A tyrosine at the start of a short helix is the landmark of this site, with a phenylalanine beside it and a cluster of aspartates nearby. It belongs to the target, a polymerase nucleotidyl transferase domain-containing protein from an unclassified Magnetospirillum, of which the sequence here may be a single domain. The binder is a 67-residue minibinder. Every structure and binding outcome below is a computed prediction, not a measurement.

Target sequence: MGPFRNEEAALSFLVGRLKTALRPVALFLFGSRAAGSARPDSDFDILVILPDDESGPPNYFSAYAPVAGCGIGVDVVPCRLADFEVERQRSGTIAFAADNEGRLLYASPGSPFRDRWRGQAVSQ

Starting binder: PSFSEALELAALEMKSPENREVMLQIVKENGEELNPNMAFLQAKERGVPRLSIMEVLNEAIEILKAQ

Modelled complex:
Amino acid sequence: MGPFRNEEAALSFLVGRLKTALRPVALFLFGSRAAGSARPDSDFDILVILPDDESGPPNYFSAYAPVAGCGIGVDVVPCRLADFEVERQRSGTIAFAADNEGRLLYASPGSPFRDRWRGQAVSQ
Amino acid sequence: PSFSEALELAALEMKSPENREVMLQIVKENGEELNPNMAFLQAKERGVPRLSIMEVLNEAIEILKAQ
Repeated sequence: MGPFRNEEAALSFLVGRLKTALRPVALFLFGSRAAGSARPDSDFDILVILPDDESGPPNYFSAYAPVAGCGIGVDVVPCRLADFEVERQRSGTIAFAADNEGRLLYASPGSPFRDRWRGQAVSQ
Repeated sequence: PSFSEALELAALEMKSPENREVMLQIVKENGEELNPNMAFLQAKERGVPRLSIMEVLNEAIEILKAQ
């Protein structure tokens, strides 16, 4: 009961940290917590979609740093928007899982995910 | 060099023999199709600690940038 009741508070905290520090295009929850199969002590799995302002894969430590040591078990997986658009077409990728079975947690004002996020929030 | 080649080189420097073997197997199984987020997910599923995964993937990315 306790940790499960606090899931949304933990998620809101993680989103706040990641949004502020990384200025992402979007954030997706994926993995067991998005699928509804998580145990109370399961880690959060968050896909961070970053703008295409640099070439090459993002730095994993920089993506994780905003939530490091916060007391919440979380895996942070960064992905450039262009790479996300390619990978979402391919089953077995994190991008495909996030896009099809994930939960959109945040989309920036100029994001291609903005209308989807707003529609999701209204229906909840 | 491909990301797969870069990850193989980075994995050889890992201190844990068990984690090194896991990463090398991931390279072998995926070949040239491997990208960093695929490697992250597969390593996590096989019990590699997140800090170790982040370290080896960042090293592989640095190897690619140096080319």

The binder meets the target with its third and fourth helices and the loop leading into the third. Both helices reach that tyrosine, the target's Y60. Each trial makes replacements in the parent, meaning the best binder so far, and they carry forward only if the variant is predicted to improve on it.

Problem: Is the R50->K variant predicted to bind the target less well than the parent?

Solution: Yes, far less well. From the binder's fourth helix, R50 forms salt bridges with the target's D43 and D75, rests against Y64 and hydrogen-bonds to the backbone of V74. Lysine keeps D75 and V74 but loses D43 and Y64, while the binder's N58 gains contact with the target's F61. Arginine's broad, flat tip probably spans the aspartates in a way that lysine's compact amine cannot.

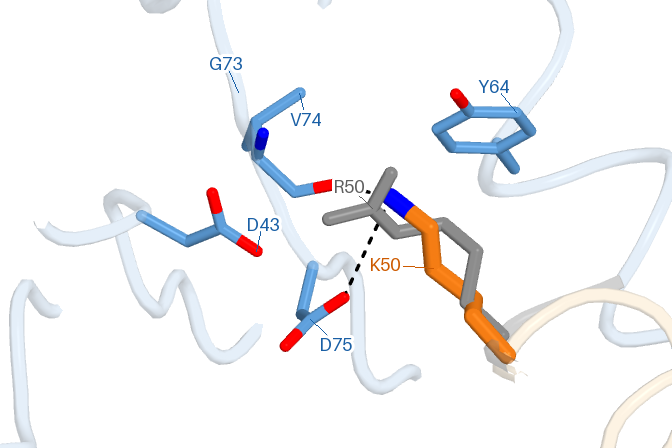
R50->K near the target's D43, Y64, V74 and D75, with the old side chain gray, the new one orange and target residues blue. Dashes in these pictures mark polar contacts in a single prediction; the text follows the consensus of the predictions, so the two can differ.

Problem: How would N37->E + K44->R + N58->S change the binder's predicted engagement with the target?

Solution: It weakens engagement greatly, and the variant has no reliable modelled position. In the parent, N37 and N58 hydrogen-bond to the target's Y60 from different helices, and K44 pairs with the target's D45 and D75. All three change together, so the loss cannot be assigned to any one.

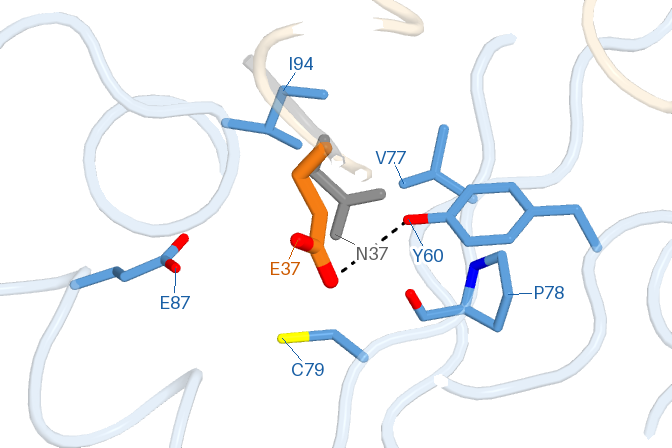
N37->E near the target's Y60, V77, P78 and E87.

Problem: Suppose someone swaps in F40->M. Would that be an upgrade for predicted binding?

Solution: No, a large downgrade. F40, in the binder's third helix, lies against the target's Y60, D75 and V77. With methionine, the complex cannot be modelled with confidence. Both side chains are hydrophobic, so the likely shortfall is shape: a flexible chain is a poor substitute for a rigid, flat ring.

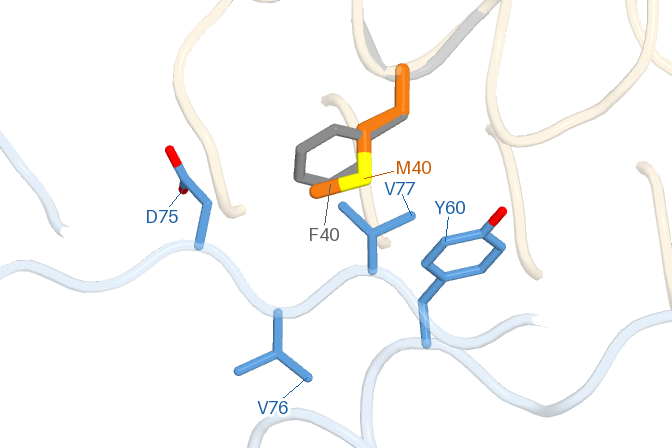
F40->M near the target's Y60, D75 and V77.

Problem: What is the predicted verdict on N37->D: a help, a hindrance, or neither?

Solution: A serious hindrance. N37, in the binder's third helix, hydrogen-bonds to the target's Y60 and the backbone of P78, and touches V77. Aspartate gives these up, settling against the target's I94 and close to the negative charge of E87. The binder's N58 also shifts contact from the target's N59 to F61. Although similar to asparagine in shape, aspartate cannot donate a side-chain hydrogen bond, and charge repulsion probably adds to the cost.

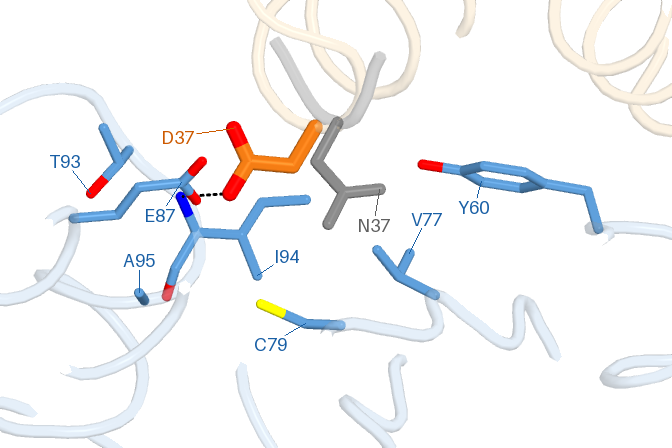
N37->D near the target's Y60, V77, E87 and I94.

Problem: Compare the F40->V variant with the parent: which is expected to bind more tightly?

Solution: The parent, by a wide margin. The variant finds no dependable placement on the target. Valine is short and branched, and presumably cannot cover the surface that phenylalanine spans across the target's Y60, D75 and V77. Together with the methionine result, this suggests that hydrophobicity alone is not enough here.

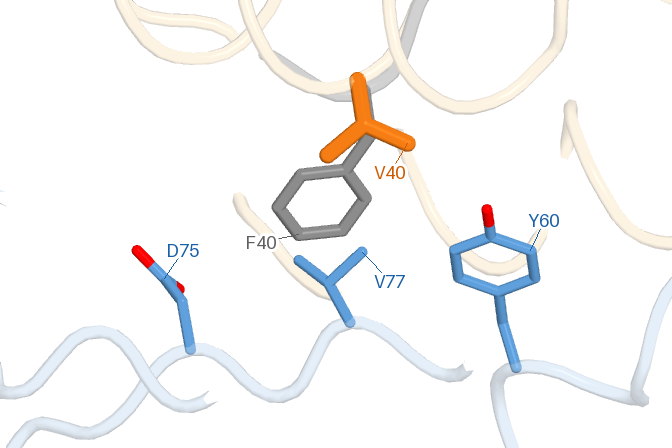
F40->V near the target's Y60, D75 and V77.

Problem: Does the P36->V variant bind less well than the parent in the predictions?

Solution: Yes, much less well, and its position on the target is uncertain. P36 sits at the start of the binder's third helix, touching the target's P57 and Y60. Proline suits the first turn of a helix and often nestles against aromatic rings. Valine may give up both that backbone restraint and that fit.

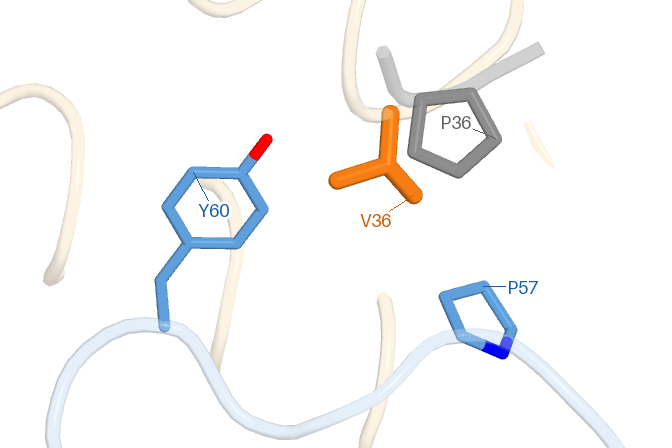
P36->V near the target's P57 and Y60.

Problem: What would K44->L do to modelled engagement with the target?

Solution: It weakens engagement sharply. K44 extends from the binder's third helix to form salt bridges with the target's D45 and D75. No trustworthy complex emerges with leucine, which plausibly leaves these acidic groups facing a greasy side chain with nothing to balance their charge.

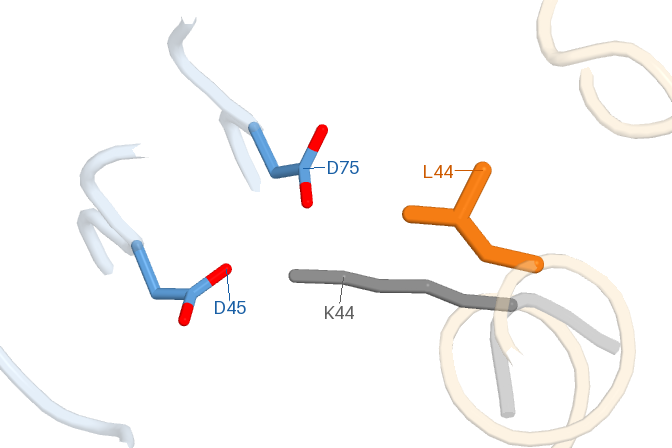
K44->L near the target's D45 and D75.

Problem: Suppose L41->H is swapped in. Is that expected to be an upgrade?

Solution: No, a downgrade. L41, in the binder's third helix, leans on the target's I94, and histidine still reaches it. Elsewhere, the binder's P36 loses the target's P57, and its N58 no longer nestles against the target's N59. A polar ring is probably a poorer partner for isoleucine and may nudge the binder's seating.

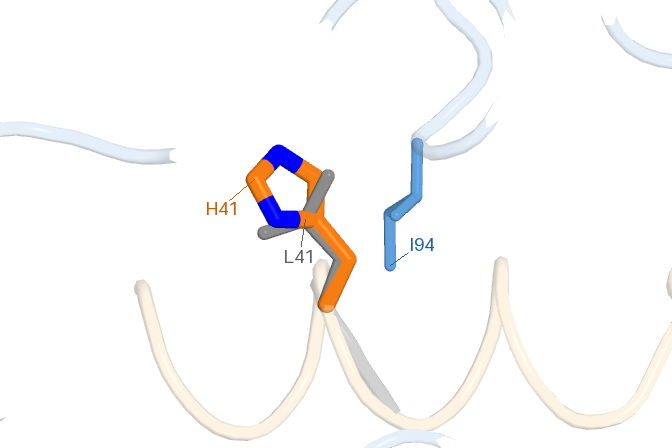
L41->H near the target's I94.

Problem: Is I61->L predicted to help binding, hinder it, or neither?

Solution: It hinders. The binder's I61, in the fourth helix, contacts the target's P57 and Y60, and so does leucine. The only contact lost is between the binder's P36 and the target's P57. The contacts explain little here, though moving the side chain's branch point may subtly alter the fit.

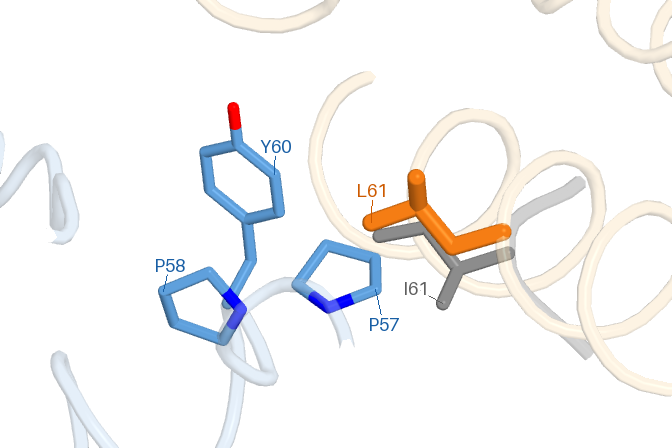
I61->L near the target's P57, P58 and Y60.

Problem: Between the I61->D variant and the parent, which has the tighter predicted binding?

Solution: The parent, by far. With aspartate, the binder has no convincing placement. The target's P57 and Y60 offer this position mostly nonpolar ring surfaces, where a short, charged side chain would probably shed water without gaining a suitable partner.

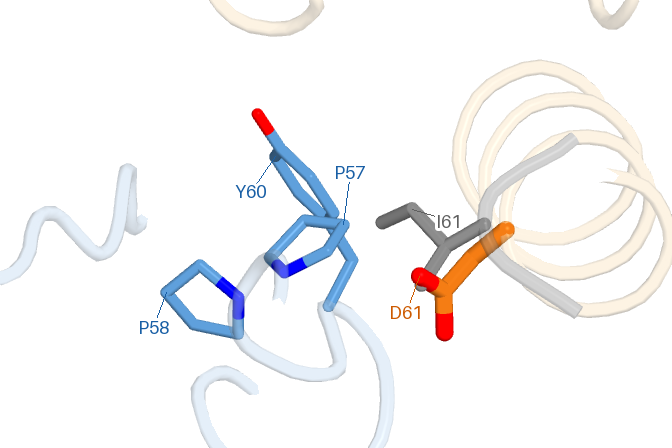
I61->D near the target's P57, P58 and Y60.

Problem: Is the P1->M + R50->K + N58->D variant expected to bind less well than the parent?

Solution: No, it is predicted to bind better, and it becomes the parent. Position 1, at the binder's free end, makes no lasting target contact with either residue. K50 keeps the target's Y64, V74 and D75 but loses D43, and the binder's P36 loses the target's P57.

In the fourth helix, D58 retains asparagine's contacts with the target's N59 and Y60 and adds a hydrogen bond to the backbone of F61. Backbone NH groups at the start of a helix are natural partners for a carboxylate. Since R50->K alone fares badly, N58->D is the likeliest source of the gain, but no variant isolates it.

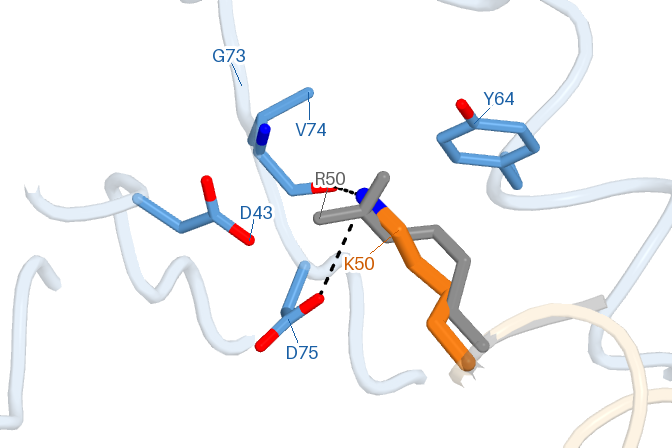
R50->K near the target's D43, Y64, V74 and D75.

Problem: How would M54->K change predicted engagement?

Solution: It leaves engagement about the same, so M54 stays. This residue in the binder's fourth helix lies against the target's Y60, F61 and Y64. Lysine's long stem keeps those contacts, while its tip adds a salt bridge with D75 and a hydrogen bond to the backbone of V76. The binder's L51 also reaches the target's Y64. However, the binder's K50 loses its salt bridge to D75, K44 loses its close packing there, and N37 loses the target's V77. The gains and losses appear to cancel.

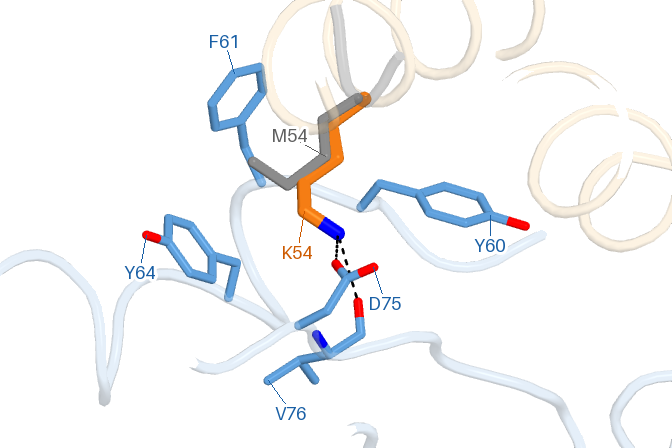
M54->K near the target's Y60, F61, Y64, D75 and V76.

Problem: If someone swaps in I61->M, is that an upgrade for modelled binding?

Solution: No, a downgrade. Methionine still touches the target's P57 but loses the contact that isoleucine makes with Y60. Like leucine, it is hydrophobic yet falls short, which suggests that this spot prefers isoleucine's compact shape, branched close to the backbone.

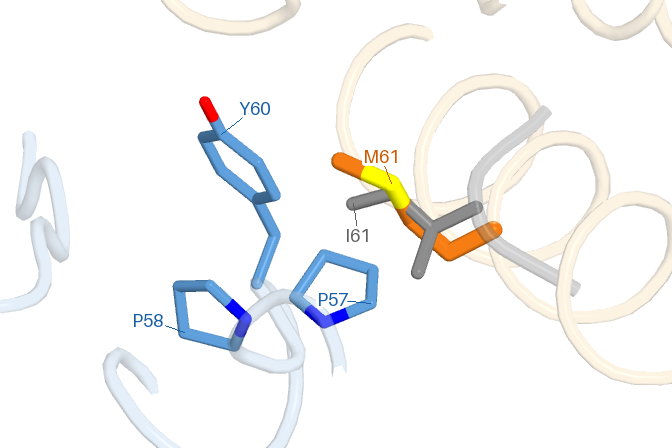
I61->M near the target's P57, P58 and Y60.

Problem: What is the computed verdict on K65->I: help, hindrance, or neither?

Solution: Neither, really, and K65 stays. Near the end of the binder's fourth helix, the lysine only grazes the target's P57, and isoleucine makes no consistent contact. This position seems too peripheral for a hydrophobic side chain to gain anything.

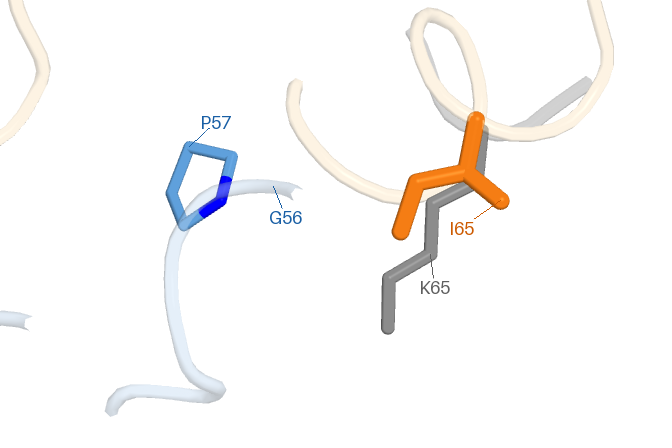
K65->I near the target's G56 and P57.

Problem: Compare the P36->K variant with the parent: which is predicted to hold the target more tightly?

Solution: The parent, by a long way. Its P36 rests on the target's Y60, whereas the lysine variant cannot be placed with any assurance. With valine and lysine both faring badly, the likely explanation is the loss of proline's compact ring at the start of the helix.

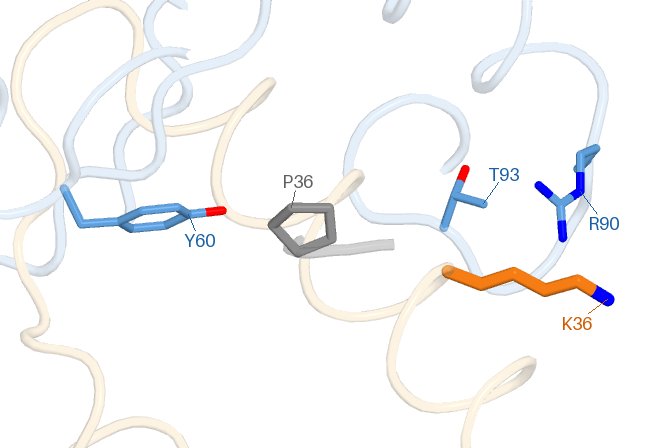
P36->K, with the variant laid onto the parent's pose, near the target's Y60, R90 and T93.

Problem: Is the D58->V variant predicted to bind less well than the parent?

Solution: Yes, far less well, with no credible modelled complex. The binder's D58 hydrogen-bonds to the target's N59 and to the backbone of Y60 and F61. Valine's side chain can make none of these bonds and would probably leave those polar groups covered but unpaired.

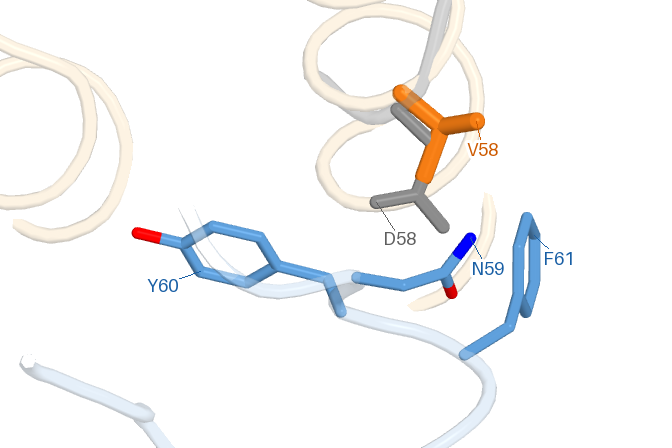
D58->V near the target's N59, Y60 and F61.

Problem: How would N35->D affect the binder's expected engagement with the target?

Solution: It weakens engagement greatly. N35, in the loop just before the binder's third helix, hydrogen-bonds to the target's E87. Aspartate loses that bond and puts a negative charge close to the glutamate. As with N37->D, a donor has apparently been traded for repulsion.

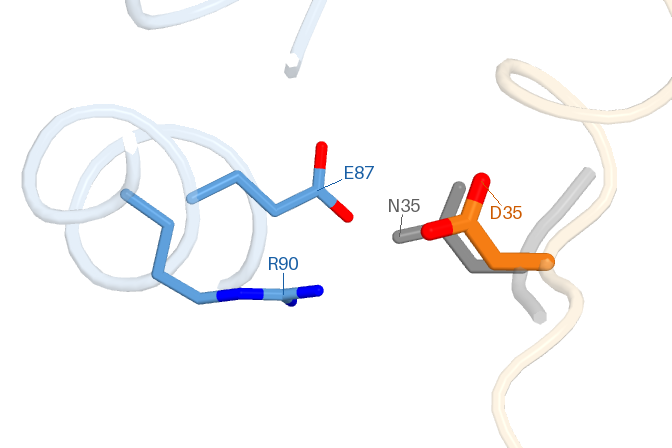
N35->D near the target's E87 and R90.

Problem: Suppose someone swaps in K50->R. Would predicted binding get an upgrade?

Solution: Yes, an upgrade, and this variant becomes the parent, keeping M1 and D58. Arginine restores the salt bridge with the target's D43 while holding on to Y64, V74 and D75. It now outperforms lysine in two backgrounds, which suggests that the earlier triple replacement succeeds despite its lysine.

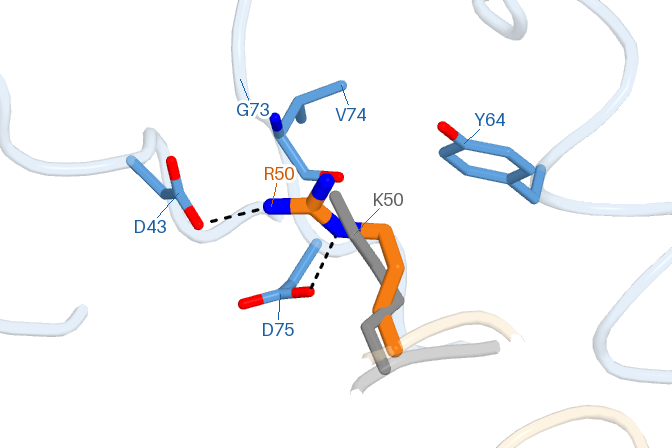
K50->R near the target's D43, Y64, V74 and D75.

Problem: What do the predictions make of N35->T: a help, a hindrance, or neither?

Solution: A help, and it is carried forward. Threonine keeps the hydrogen bond to the target's E87 and also fits closely against that residue. The binder's nearby E33 gains a backbone hydrogen bond to the target's R90. A small, neutral donor appears to suit this loop position, and threonine's branched shape may steady the loop.

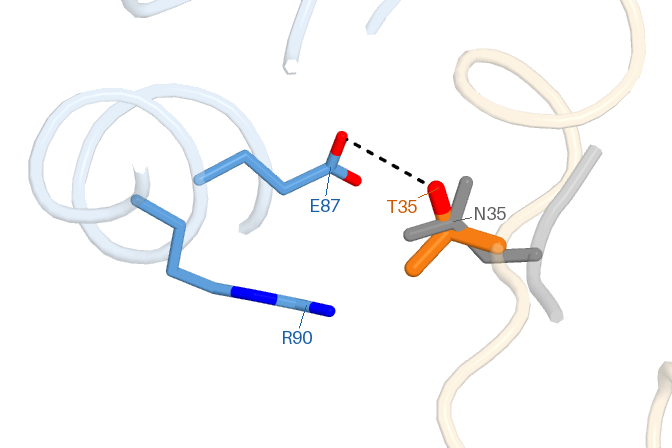
N35->T near the target's E87 and R90.

That variant is the best design overall. It differs from the start by P1->M + N35->T + N58->D and is predicted to bind far better, with a confidently modelled interface.

Final binder: MSFSEALELAALEMKSPENREVMLQIVKENGEELTPNMAFLQAKERGVPRLSIMEVLDEAIEILKAQ

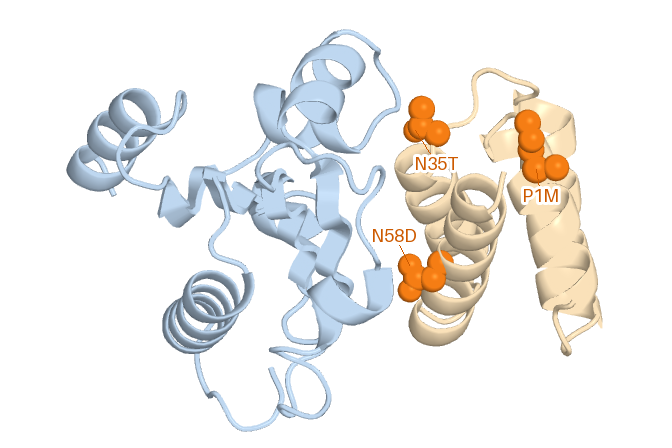
The whole final complex, with the target pale blue, the binder pale orange and side chains that differ from the start as orange spheres.

The predictions favor a binder that surrounds the target's Y60 with closely fitted side chains: proline at binder position 36, phenylalanine at 40 and isoleucine at 61, with leucine at 41 against the target's I94. Even hydrophobic substitutes fare worse at 36, 40 and 61. Position 54 accepts either methionine or lysine along the target's aromatic rings, while a hydrophobic residue at 65 adds nothing.

Around that core, the predictions favor matched polar chemistry. The target's D43, D45 and D75 call for positive partners, with lysine at binder position 44 and arginine at 50. The start of the target's Y60 helix suits a hydrogen-bond acceptor at binder position 58, aspartate in the best design. Near the target's E87, neutral donors are preferred, threonine at binder position 35 and asparagine at 37. The changes to avoid are negative charge at 35, 37 or 61, nonpolar side chains at 44 or 58, and a polar ring at 41.